# Antibody Fv variants against a Nocardia protein

The starting design was an antibody Fv modelled on a helix-loop-helix surface of its target, a protein-tyrosine-phosphatase-like N-terminal domain-containing protein from Nocardia. All structures and binding effects were computed, not measured.

Target: MTQSPVDHAAHPRGDLPLDQKLALEAAAARLLREFGDHTDEHTIDHLLYSTYNRVARQAKVETFLPLLAERFTRERLQAMTAPG

Starting design: VH: QVQLVQSGAEVKKPGASVKVSCKAFGYINDYQSVHWVRQAPGQGLEWVGWIRPANGRTNYAQKFQGRVTMTRDTSISTAYMELSRLRSDDTAVYYCARRSPTRLLFPSFAYWGQGTMVTVSS VL: DIQMTQSPSSVSASVGDRVTIACRASQSVDKYLNWYQQRPGKAPQLLIYAASSLESGVPSRFSGSGSGTDFTLTINSLQPEDFATYYCQQSYSSPLTFGGGTKLEIK

Numbering is sequential along each chain. Binder residues carry the prefix VH or VL, and unprefixed residues belong to the target.

CDR-H3 lay across both helices, touching Leu24, Glu25, Ala28 and Ala29 on the first and Glu41, His42, Asp45 and Tyr49 on the second. CDR-H2 met the connecting loop, Gly36 to Asp40. VH Ser33 hydrogen-bonded to Glu41, while the light chain rested against His42, Asp45 and His46. This design served as the current lead until a mutant outranked it.

## VH Arg103His

VH Arg103, in CDR-H3, only grazed Glu25. With histidine there, the predicted hold on the target was looser, and the mutation was dropped. The histidine could not be placed reliably, but losing a positive charge near an acidic residue may have been costly.

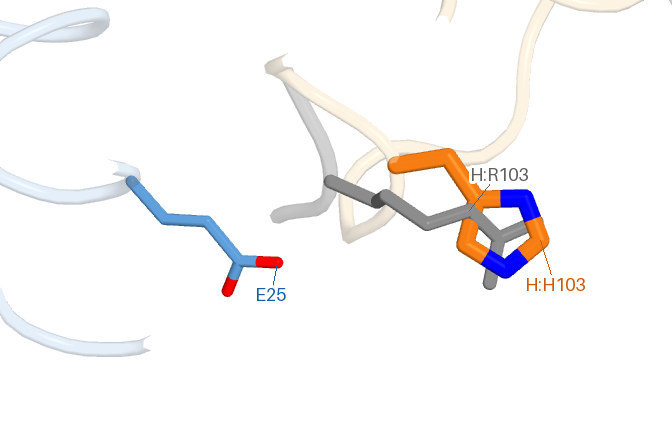
VH Arg103His beside Glu25, with the old side chain in gray, the new in orange and the target in blue. Each close-up shows one of several predicted models, with close polar atoms joined by dashes; the discussion ignores those that don't recur across predictions.

## VH Arg103Asp and VL Tyr32Phe

This mutant replaced the same arginine along with VL Tyr32, which lay against Asp45 and His46 from CDR-L1. Predicted affinity held about level, and the current lead stayed. VL Phe32 additionally reached Tyr49, while VH Asp103 brought a like charge close to Glu25. Better packing and repulsion may have cancelled out.

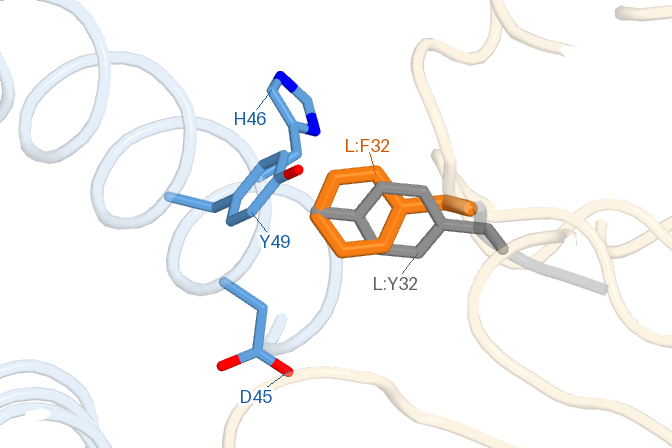
VL Tyr32Phe with Asp45, His46 and Tyr49.

## VH Leu105His and VL Tyr92Asn

VH Leu105, in CDR-H3, sat among Leu24, Glu25, Ala28 and Asp45, its backbone hydrogen-bonded to Glu25. VL Tyr92, in CDR-L3, met His46 through packing and a backbone hydrogen bond. Computed binding moved downward, and the pair was set aside. Neither new residue had a dependable position. A polar histidine may suit the space between the helices poorly, though its effect was not isolated.

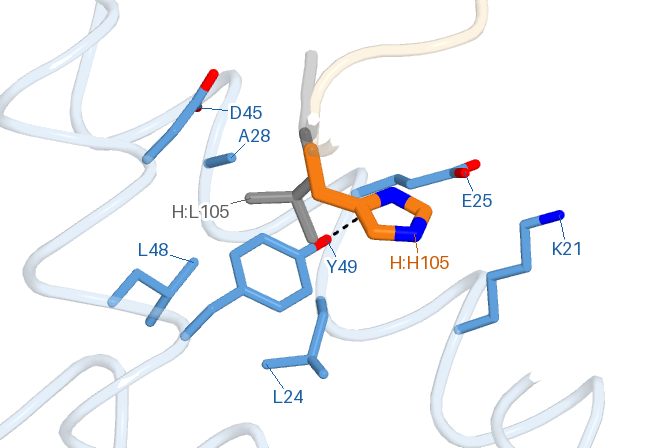
VH Leu105His amid Leu24, Glu25, Ala28, Asp45, Leu48 and Tyr49.

## VH Tyr31Asp

VH Tyr31, in CDR-H1, leaned on Leu32 and Arg33. Aspartate left the modelled hold neither tighter nor looser, so the current lead was unchanged. Its placement was uncertain, but the result suggested that this site did not need an aromatic ring.

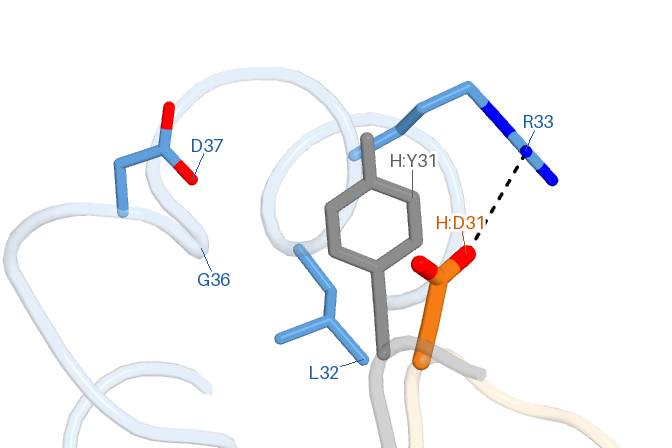
VH Tyr31Asp near Leu32, Arg33, Gly36 and Asp37.

## VH Arg99Tyr

VH Arg99, at the base of CDR-H3, formed a salt bridge with Glu41. When tyrosine was put in, predicted affinity rose, and the mutant became the current lead. VH Tyr99 packed against Glu41 and hydrogen-bonded to His42. Engaging both helix residues apparently outweighed the loss of the salt bridge and of some contacts elsewhere.

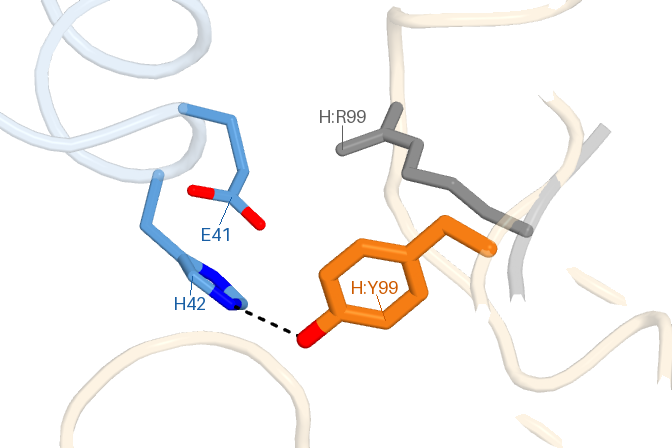
VH Arg99Tyr with Glu41 and His42.

## VL Tyr92Asn

VL Tyr92, which packed against His46 and bonded to it through the backbone, was next changed alone. Computed binding showed no clear shift, and tyrosine was retained. VL Asn92 kept the hydrogen bond but lost the packing, while VH Pro107 gained contact with Glu41. The ring seemed replaceable in this setting.

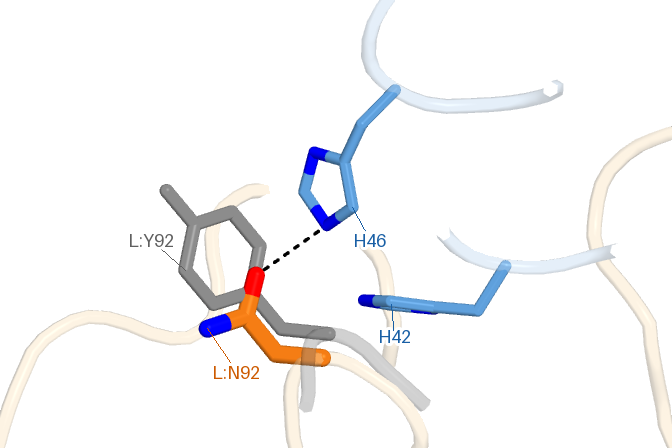
VL Tyr92Asn with His42 and His46.

## VH Tyr99Arg and VH Arg103Asp

These mutations removed the tyrosine engaging Glu41 and His42 and the arginine at the edge of Glu25. The predicted hold was far looser, and neither was kept. The model gave no reliable position for either replacement. Undoing the earlier gain probably accounted for part of the loss, and repulsion from Glu25 may have added to it.

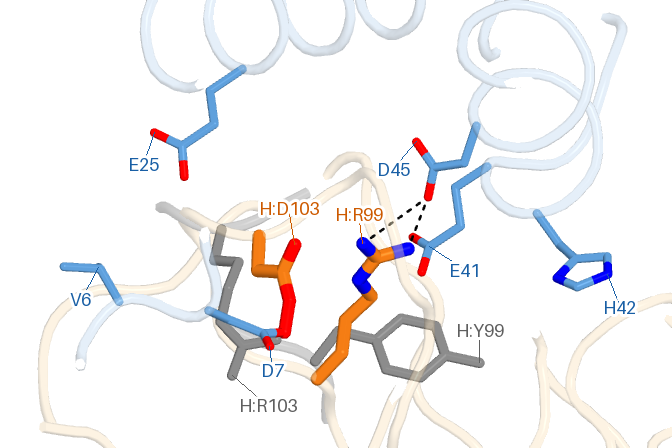
VH Tyr99Arg and VH Arg103Asp with Glu25, Glu41, His42 and Asp45.

## VH Tyr31Asp and VH Leu104Phe

In the current lead, VH Tyr31 touched Leu32 and Gly36. VH Leu104, in CDR-H3, covered Ala28 and Ala29 and made a backbone hydrogen bond to Glu25. With both mutations, predicted affinity rose, and both were carried forward.

VH Phe104 preserved the leucine's contacts and extended to Leu32, while VH Asp31 lay against Leu32 and Arg33. Small alanines leave room on a helix for a broad ring, and aspartate complements arginine. The earlier neutral result for VH Tyr31Asp hinted at a role for the phenylalanine, but that mutation was never tested alone.

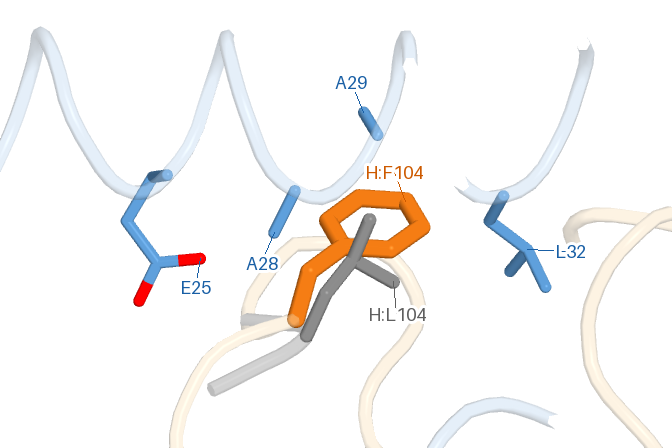
VH Leu104Phe with Glu25, Ala28, Ala29 and Leu32.

## VL Tyr32Phe

VL Tyr32 now hydrogen-bonded to the Asp45 backbone as well as resting on Asp45 and His46. Removing its hydroxyl moved computed binding upward, and this mutant became the current lead. VL Phe32 gave up the hydrogen bond, kept the packing and added Tyr49. Aromatic contact was probably worth more here than the polar bond.

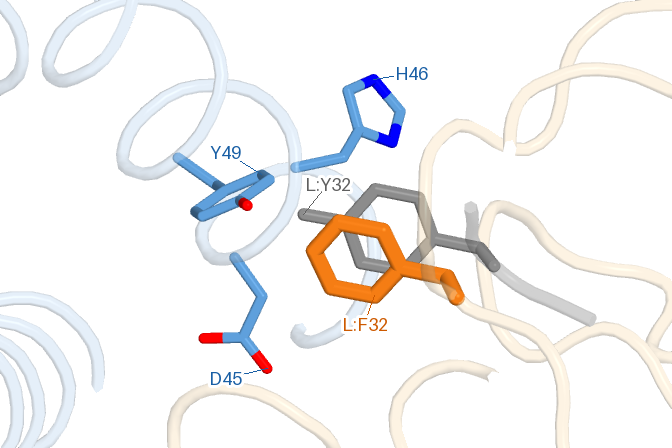
VL Tyr32Phe beside Asp45, His46 and Tyr49.

## VH Ser33Asp and VL Phe32Ile

VH Ser33, in CDR-H1, bonded to Glu41 through both backbone and side chain, and VL Phe32 contacted Asp45, His46 and Tyr49. The double mutant's modelled hold was much looser, and it was discarded. Neither side chain could be located with confidence. Aspartate might repel Glu41, and branched isoleucine might fit less well than a flat ring, but the effects were not separated.

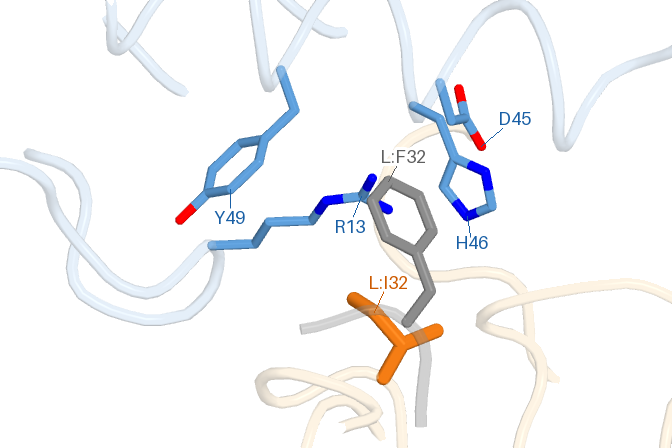
VL Phe32Ile with Arg13, Asp45, His46 and Tyr49.

## VH Tyr99Phe

VH Tyr99 lay on Glu41 and hydrogen-bonded to His42. When phenylalanine took its place, predicted affinity fell sharply, so tyrosine stayed. The ring still touched both residues but could not form the hydrogen bond, and contacts from VH Asp31 to Arg33 and VH Asn55 to Asp37 were lost. The hydroxyl therefore appeared central to tyrosine's advantage.

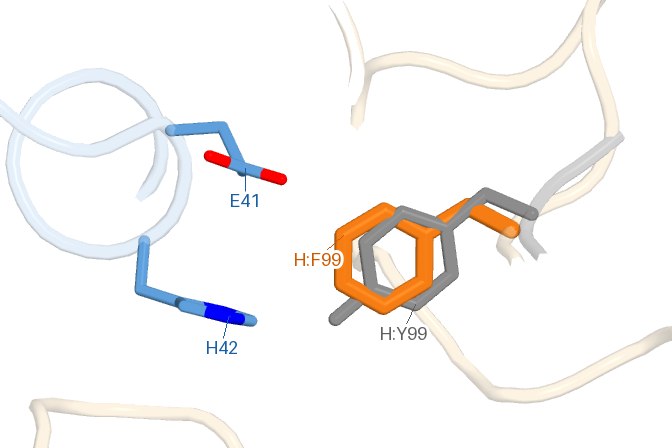
VH Tyr99Phe with Glu41 and His42.

## VL Tyr92Thr and VL Leu96Gln

Within CDR-L3, VL Tyr92 engaged His46 and VL Leu96 touched His42. Computed binding for the pair went downward, leaving the current lead in place. VL Thr92 lost His46 and only brushed His42 and Thr43, whereas VL Gln96 still met His42. Either the lost contact or the added polarity could have been responsible.

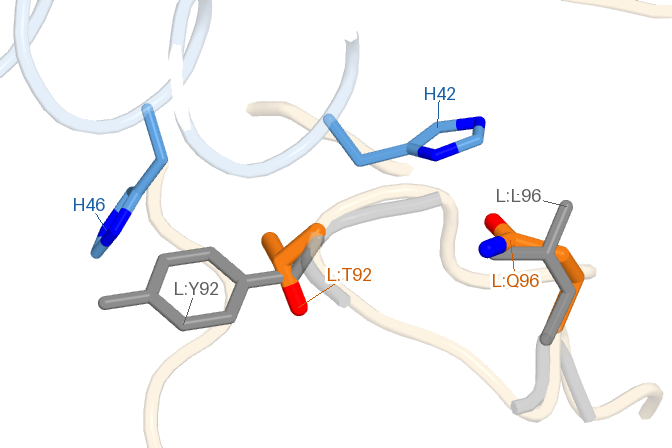
VL Tyr92Thr and VL Leu96Gln with His42 and His46.

## VL Tyr92Gly

This mutation removed the side chain that VL Tyr92 laid against His46. The predicted hold loosened, and glycine was not adopted. VL Gly92 retained only the backbone hydrogen bond. Asparagine had done the same without penalty in an earlier lead, so lost packing alone did not explain the result. Glycine's flexibility or the changed background may have mattered.

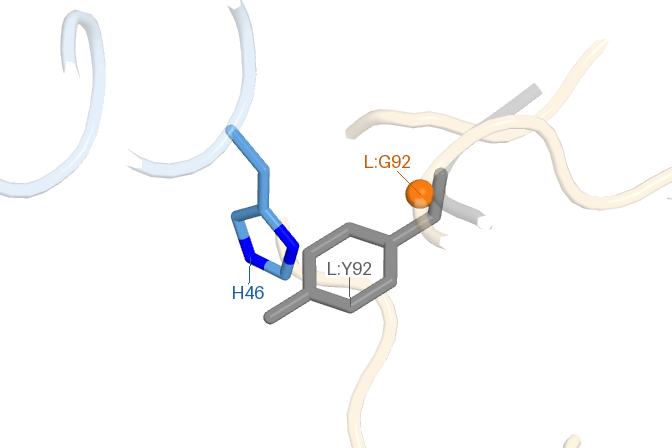
VL Tyr92Gly beside His46.

## VH Phe104Ala and VL Ser91Leu

VH Phe104 spanned Ala28, Ala29 and Leu32 and bonded to Glu25 through its backbone, while VL Ser91, in CDR-L3, scarcely reached His42. With both replaced, predicted affinity fell steeply, and the mutant was rejected. VH Ala104 touched only Glu25 and Ala29, without the hydrogen bond, and VL Leu91 remained at the margin of His42. Reduced coverage of the first helix was a plausible cause, although a cost from the bulkier leucine could not be excluded.

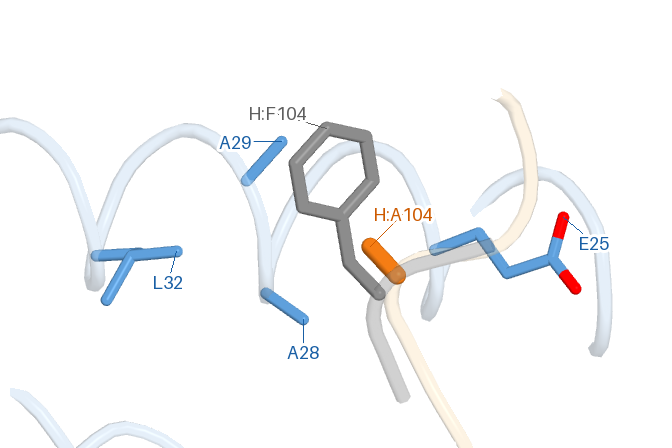
VH Phe104Ala with Glu25, Ala28, Ala29 and Leu32.

## VL Tyr92Leu

Leucine replaced VL Tyr92, the packing and hydrogen-bonding partner of His46. Computed binding shifted downward, and tyrosine was kept. VL Leu92 still lay against His46 but lacked the backbone bond, and VL Ser94 lost its bond to Asp40. Hydrophobic contact alone seemed insufficient here.

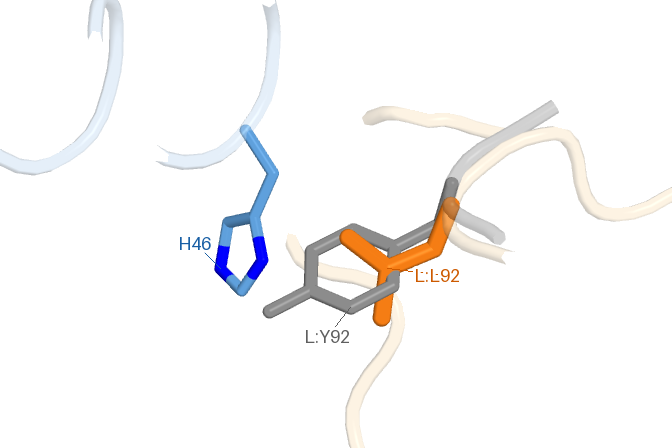
VL Tyr92Leu beside His46.

## VH Tyr31Asp, Arg99Tyr and Leu104Phe with VL Tyr32Phe

The best design of the series carried these four mutations. It was predicted to bind far better than the start, and its interface was modelled with confidence.

Final design: VH: QVQLVQSGAEVKKPGASVKVSCKAFGYINDDQSVHWVRQAPGQGLEWVGWIRPANGRTNYAQKFQGRVTMTRDTSISTAYMELSRLRSDDTAVYYCARYSPTRFLFPSFAYWGQGTMVTVSS VL: DIQMTQSPSSVSASVGDRVTIACRASQSVDKFLNWYQQRPGKAPQLLIYAASSLESGVPSRFSGSGSGTDFTLTINSLQPEDFATYYCQQSYSSPLTFGGGTKLEIK

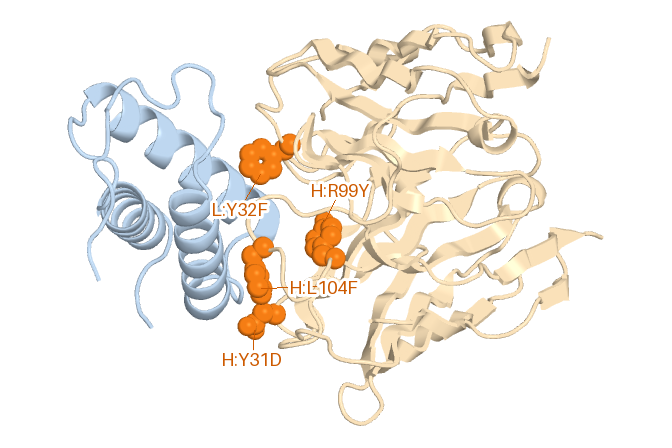
The final complex, with the target in pale blue, the binder in pale orange and the side chains that differ from the start as orange spheres.

## What the predictions favored

The predictions favored aromatic side chains matched to their sites on the helices. VH position 99 did best with tyrosine, whose hydroxyl reached His42, whereas VL position 32 preferred phenylalanine against Asp45, His46 and Tyr49. The best design also placed VH Phe104 over Ala28, Ala29 and Leu32, with hydrophobic VH Leu105 between the helices. At VL position 92, tyrosine kept the backbone bond to His46, as did asparagine without penalty in an earlier lead.

Polar residues completed the modelled interface. VH Ser33 bonded to Glu41, VH Asp31 formed a salt bridge with Arg33, and VH Arg52, VH Asn55 and VH Arg57 held the loop around Asp37. Arginine was best retained at VH position 103, near Glu25.

Single mutations argued against phenylalanine or arginine at VH 99, histidine at VH 103, and glycine or leucine at VL 92. With less certainty, paired mutations argued against placing acidic side chains beside Glu25 or Glu41, shrinking VH Phe104, making VH Leu105 polar, or removing the ring at VL 32.